# Side-chain substitutions in a minibinder against a DUF2470 domain

A histidine sits at the heart of this binding site, on a helix that also presents leucine and isoleucine, with two more histidines nearby. The target is a DUF2470 domain-containing protein from Cyanophyceae, and the binder is an 88-residue minibinder. All structures and binding changes described here came from computational prediction rather than experiment.

Target sequence: MSEPFSTEISQRICAHMNQDHTDAIALYAKTFGGAPEVTVAEMVSIDAQGMNLMTELKGAVVPLRINFDHVLKDAEDAHHTLIAMLKQAQTQLR

Starting binder: MKKKYTKEELRAIEKERRELSKELKKAFKKYKKARAAGDGKAAKKLKKKVRKAIKKVRKFEAKYPDADFTEDNDKFDIDYIEVVLEND

Predicted starting complex, target first:
Amino acid sequence: MSEPFSTEISQRICAHMNQDHTDAIALYAKTFGGAPEVTVAEMVSIDAQGMNLMTELKGAVVPLRINFDHVLKDAEDAHHTLIAMLKQAQTQLR
Amino acid sequence: MKKKYTKEELRAIEKERRELSKELKKAFKKYKKARAAGDGKAAKKLKKKVRKAIKKVRKFEAKYPDADFTEDNDKFDIDYIEVVLEND
């Protein structure tokens, strides 16, 4: 069940990530979405269980689902989880 | 003692934080550009500037621990930048 995650929180997170952190979204897609050749990705939605991305892969638009390793409690948990996933992605790709 | 700020004090605190965050983002953008160009010397110099800018933001935030800063995207951005710098 989605705990305190509201549609407004999801939209705010996606807007911010798409505006300022598209490189992180691409890394998530490469590392956790099985899309190593992706160059552009956007975050379509985020919920307590994961995030839905839209990627450009081999000239096609491909949706991807990435699940978190836990159920998010709130926006603060989403913040820490996205940062932790970024750390992991950078380590795995290097 | 309760640390309460007037409306004008909060506005000034928010303005200064916004300016510090703007300078951080500017420095980080230059750093990323230098990295993408393969200019390791410029990137190393700019990395130091970005770290200094992060310190300024964090020092400013520590100065006003009771200011009502809504959870916002700026806190995410600082953590994001730090992760990028630490894994270079």

The starting binder met the target through its third helix, with Phe76 lying among the target's His16, Met17, His21, His79, Leu82 and Ile83. Each trial altered the best binder so far, called the incumbent, and was compared with it.

## 1. Phe76Leu/Asn87Glu

Phe76Leu/Asn87Glu was predicted to destabilize the complex greatly. Before the change, the binder's Phe76 filled the histidine-lined site, while its Asn87 packed against and hydrogen-bonded to the target's Gln90. The variant could not be placed reliably, so its contacts are unknown. Leucine may have been a poor replacement for a flat aromatic ring, but the two substitutions could not be separated.

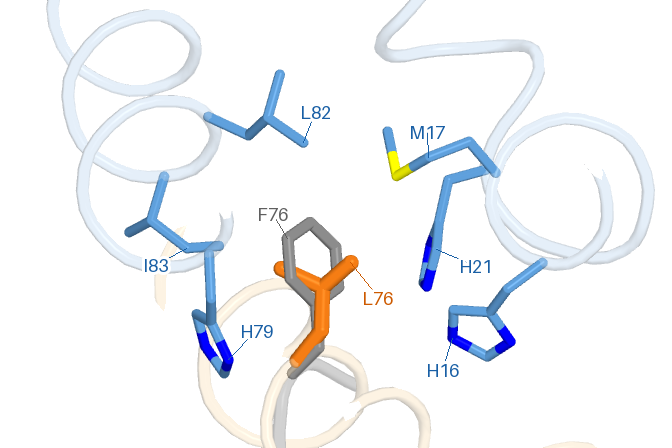
Phe76Leu is shown with target His16, Met17, His21, His79, Leu82 and Ile83; in the close-ups, old side chains are gray, new ones orange and target residues blue. Dashes in these pictures mark polar contacts in a single prediction; the text goes by what most predictions agree on, which may be fewer bonds.

## 2. Phe76Ser/Val83Thr

With Phe76Ser/Val83Thr, the model predicted a less stable complex. Serine replaced the ring's extensive packing with a hydrogen bond to target His16, whereas threonine preserved valine's contacts with target Leu86 and Lys87. The binder's Tyr80 left target Asp23 for Met17 and Ile83, and its Lys32 formed a salt bridge with Asp23. These new contacts apparently did not make up for the missing ring.

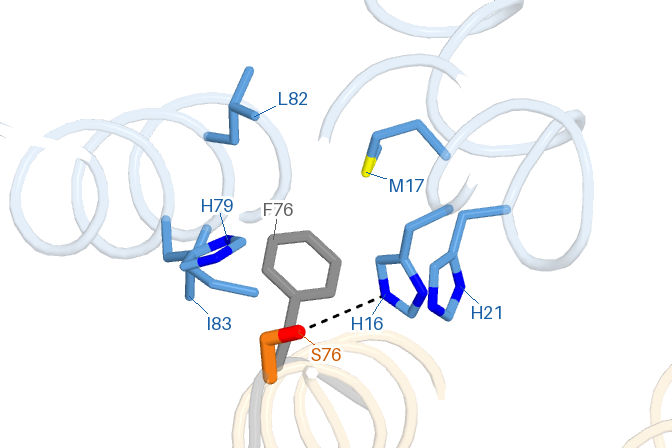
Phe76Ser is shown among target His16, Met17, His21, His79, Leu82 and Ile83.

## 3. Asn73Leu/Tyr80Trp

Asn73Leu/Tyr80Trp brought a large predicted destabilization. Leucine packed on target His16 as asparagine had. Tryptophan stayed against target His21 and Leu86, hydrogen-bonded to His21 and reached Ala24, but lost tyrosine's packing and hydrogen bond with Asp23. Tyrosine's hydroxyl may suit this acidic edge better, although the loss of the polar Asn73 could also have contributed.

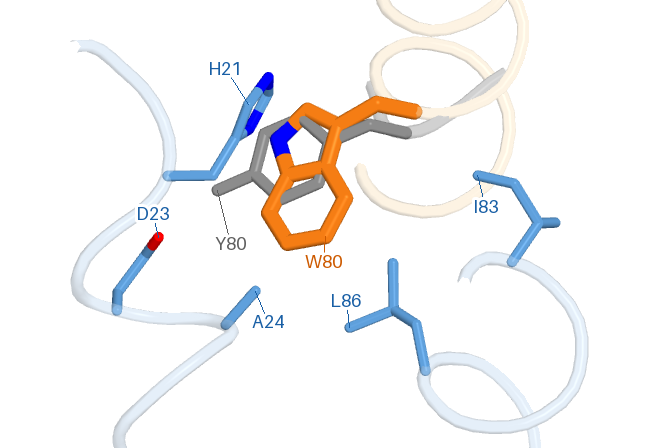
Tyr80Trp is shown with target His21, Asp23, Ala24, Ile83 and Leu86.

## 4. Glu71Gly/Val84Met

Glu71Gly/Val84Met was predicted to stabilize the complex and became the incumbent. On the third helix, valine had only grazed target Gln90, whereas the longer, flexible methionine packed against both Leu86 and Gln90. In the preceding loop, glutamate had made no lasting contact, and glycine lightly brushed target Arg12 and His79. Added nonpolar packing, a more pliable loop or both could account for the gain.

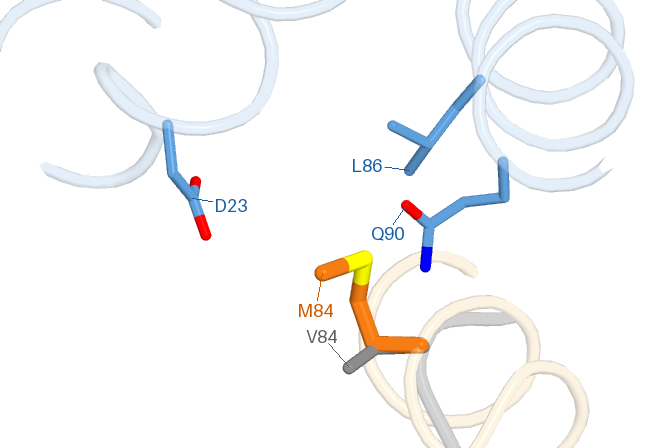
Val84Met is shown beside target Asp23, Leu86 and Gln90.

## 5. Asp68Gly/Lys75Ser

The model predicted that Asp68Gly/Lys75Ser would stabilize the complex, and both substitutions were carried forward. Loop residue 68 lost its faint contact with target Met1, and serine at helix position 75 only skimmed target His79, where lysine had packed. These reduced contacts did not explain the gain.

In this incumbent, the backbone of binder Gly71 and the nearby Asn73 both hydrogen-bonded to target Arg12, while binder Thr70 packed on target Glu76.

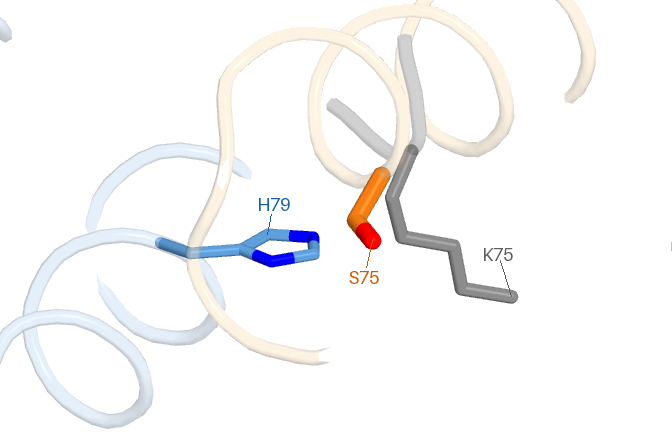
Lys75Ser is shown next to target His79.

## 6. Tyr80Lys/Asp88Glu

Destabilization was predicted for Tyr80Lys/Asp88Glu. Lysine retained packing on target His21 and Leu86, hydrogen-bonded to His21 and formed a salt bridge with Asp23. However, the binder's Met84 lost its packing on target Leu86 and Gln90. Neither acid at the binder's terminus engaged the target steadily. A complementary charge therefore seemed insufficient to replace the tyrosine ring.

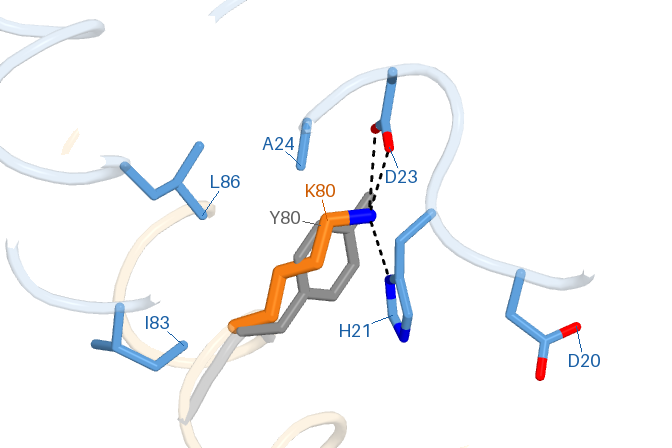
Tyr80Lys is shown with target Asp20, His21, Asp23, Ala24, Ile83 and Leu86.

## 7. Asp72Glu/Asp77Glu

Asp72Glu/Asp77Glu was predicted to destabilize the complex sharply. The binder's Asp77 had hydrogen-bonded to target His16 and His21; glutamate kept only the His21 bond and remained near the like-charged Asp20. Loop residue 72 lost its slight contact with target Arg12, and the loop's Glu76 packing and the Arg12 hydrogen bonds also disappeared. Both substitutions preserved charge, suggesting that side-chain length mattered, perhaps for bridging the histidines.

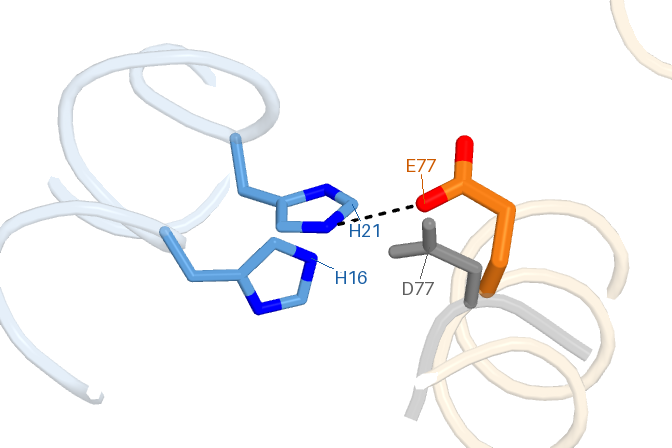
Asp77Glu is shown with target His16 and His21.

## 8. Phe76Asp/Asp79Gln

For Phe76Asp/Asp79Gln, the predicted loss of stability was large. Aspartate at binder position 76 contacted only target His79, through packing and a hydrogen bond. Glutamine at binder position 79 still packed on target Ile83 but lost the original bond to His79. The Arg12 bonds and Glu76 packing were lost too, although binder Tyr80 gained packing on target Met17 and Ile83. A charge was probably ill suited to the partly nonpolar site the ring had filled.

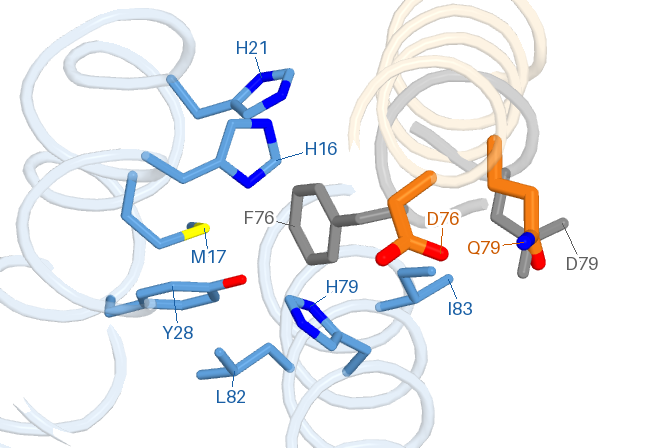
Phe76Asp/Asp79Gln is shown with target His16, Met17, His21, Tyr28, His79, Leu82 and Ile83.

## 9. Gly71Lys/Asp79Tyr

Gly71Lys/Asp79Tyr strongly destabilized the complex in the prediction. Lysine only grazed target Glu76 and His79, and neither it nor binder Asn73 kept the hydrogen bonds to target Arg12. Tyrosine retained packing on target Ile83 without aspartate's bond to His79. Glycine may permit a backbone shape that lysine disfavors, but either substitution could have been costly.

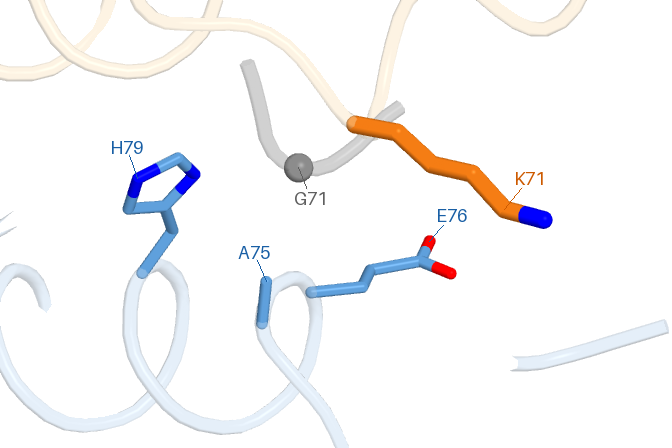
Gly71Lys is shown near target Ala75, Glu76 and His79.

## 10. Asp79Trp/Val83Phe

Asp79Trp/Val83Phe was predicted to leave the complex far less stable. Tryptophan spread across target Ile83, Leu86 and Lys87 but gave up the His79 hydrogen bond. Phenylalanine met target Gln90 instead of valine's partners, Leu86 and Lys87. Binder Gly71 and Asn73 switched their bonds from target Arg12 to His79, and binder Met84 left Leu86. The bulky rings appeared to disturb the fit rather than extend it.

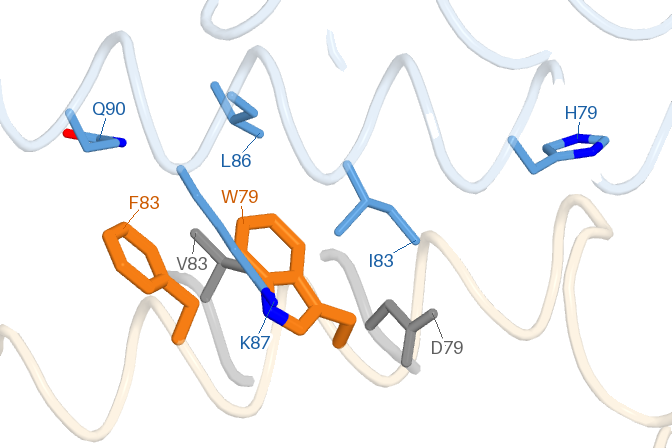
Asp79Trp/Val83Phe is shown with target His79, Ile83, Leu86, Lys87 and Gln90.

## 11. Phe76Tyr/Asn87Val

Phe76Tyr/Asn87Val was also predicted to destabilize the complex. Valine packed on target Gln90 as asparagine had, but tyrosine retained only target His79 and Ile83 from phenylalanine's partners. The binder shifted, losing the Arg12 bonds and Glu76 packing, while its Tyr80 packed on target Met17 and Leu82 and bonded to His79. The site may have lacked room for an added hydroxyl.

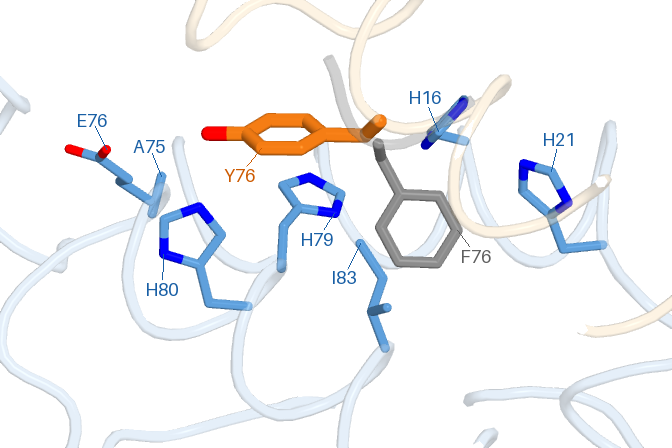
Phe76Tyr is shown with target His16, His21, Ala75, Glu76, His79, His80 and Ile83.

## 12. Asp77His/Asp88Gly

A large predicted destabilization followed Asp77His/Asp88Gly. Histidine packed on target His21 but formed neither of aspartate's hydrogen bonds, and the binder's loop lost its Glu76 packing and its backbone bond to Arg12. Residue 88 again made no lasting contact. Bonding to the target's histidines evidently mattered more than relieving repulsion from its Asp20.

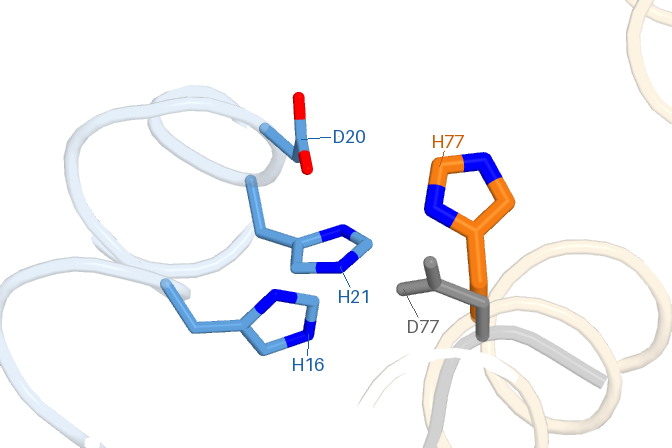
Asp77His is shown with target His16, Asp20 and His21.

## 13. Phe76Leu/Asp79Leu

The model predicted Phe76Leu/Asp79Leu to be severely destabilizing. Binder Leu76 reached only target His79 and Ile83, and binder Leu79 kept the Ile83 packing without the His79 bond. Binder Asn73 lost its bond to target Arg12, and Met84 its packing on target Gln90. Hydrophobicity alone seemed unable to replace the ring's shape and aspartate's hydrogen bonding.

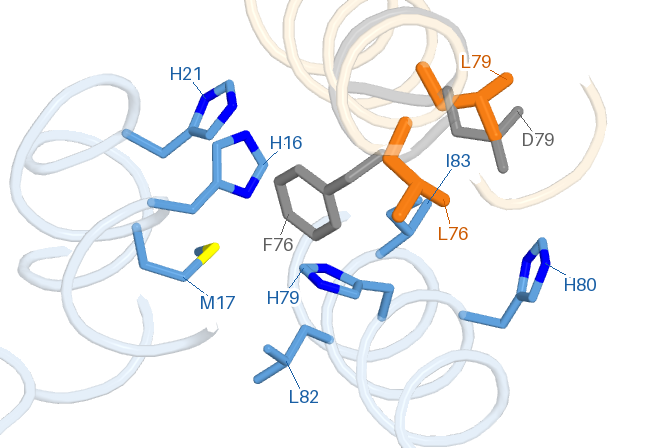
Phe76Leu/Asp79Leu is shown with target His16, Met17, His21, His79, His80, Leu82 and Ile83.

## 14. Thr70Ala/Asp72Thr

Thr70Ala/Asp72Thr was predicted to stabilize the complex and replaced the incumbent. Alanine packed on target Glu76 as threonine had, and residue 72 still only brushed target Arg12. The unchanged contacts offered no explanation, although removing a negative charge from a loop near Glu76 might have helped.

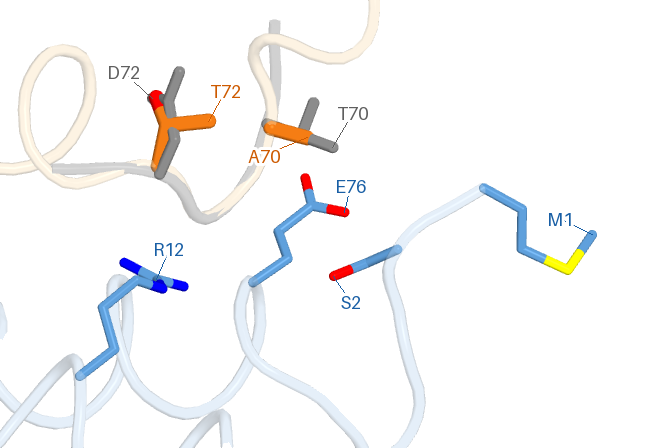
Thr70Ala/Asp72Thr is shown with target Met1, Ser2, Arg12 and Glu76.

## 15. Arg17Tyr/Leu24Ala

Arg17Tyr/Leu24Ala left the predicted stability essentially unchanged and was not retained. Both positions lay in the binder's first helix and had no steady contact with the target before or after, consistent with the neutral result. The backbone of binder Gly71 gained a hydrogen bond to target His79, without evident benefit.

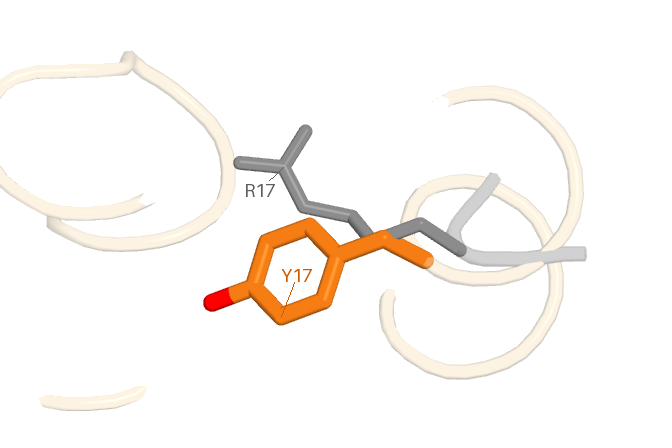
Arg17Tyr is shown alone, with no target residue close enough to draw.

## 16. Ala70Ile/Asn73Glu

Ala70Ile/Asn73Glu was predicted to destabilize the complex substantially. Isoleucine still packed on target Glu76. Glutamate kept asparagine's packing on target His16 but lost its packing and hydrogen bond with Arg12, despite the favorable charge, and binder Gly71 lost its Arg12 bond as well. Either larger side chain may have upset the local geometry.

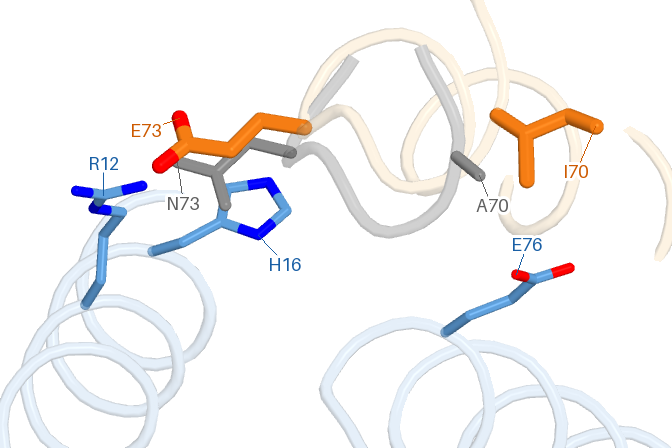
Asn73Glu/Ala70Ile is shown with target Arg12, His16 and Glu76.

## The final design

The best design was the incumbent from trial 14, carrying Asp68Gly/Thr70Ala/Glu71Gly/Asp72Thr/Lys75Ser/Val84Met. Its complex was predicted to be far more stable than the starting one, and its interface was modelled with confidence.

Final binder: MKKKYTKEELRAIEKERRELSKELKKAFKKYKKARAAGDGKAAKKLKKKVRKAIKKVRKFEAKYPDAGFAGTNDSFDIDYIEVMLEND

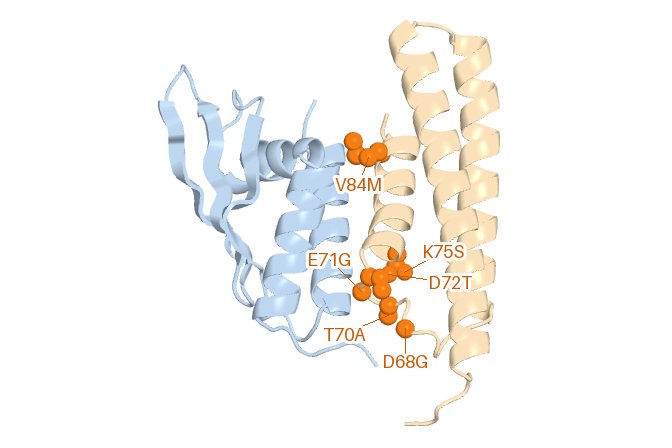
The whole final complex is shown with the target pale blue, the binder pale orange and side chains that differ from the start as orange spheres.

## What the target wants from a binder

Because substitutions came in pairs, preferences at single positions remain inferences. The predictions favored phenylalanine at binder position 76, filling the site formed by target His16, Met17, His21, His79, Leu82 and Ile83. Around it, they favored short acids, with binder Asp77 bridging target His16 and His21 and binder Asp79 bonding to target His79. They also favored Tyr80, whose ring and hydroxyl suited the surface between target His21, Asp23 and Leu86.

Farther along the helix, the favored binder placed a compact Val83 against target Leu86 and Lys87, and a longer Met84 against Leu86 and Gln90. At the other end, it used Gly71 and Asn73 to hold target Arg12, with small, uncharged residues at 68, 70, 72 and 75. Every pair predicted to stabilize the complex removed an acid from the binder's loop.

The predictions argued against replacing binder Phe76 even with tyrosine, lengthening Asp77, trading Asp79's hydrogen bond for bulk, or crowding the loop that approaches target Arg12.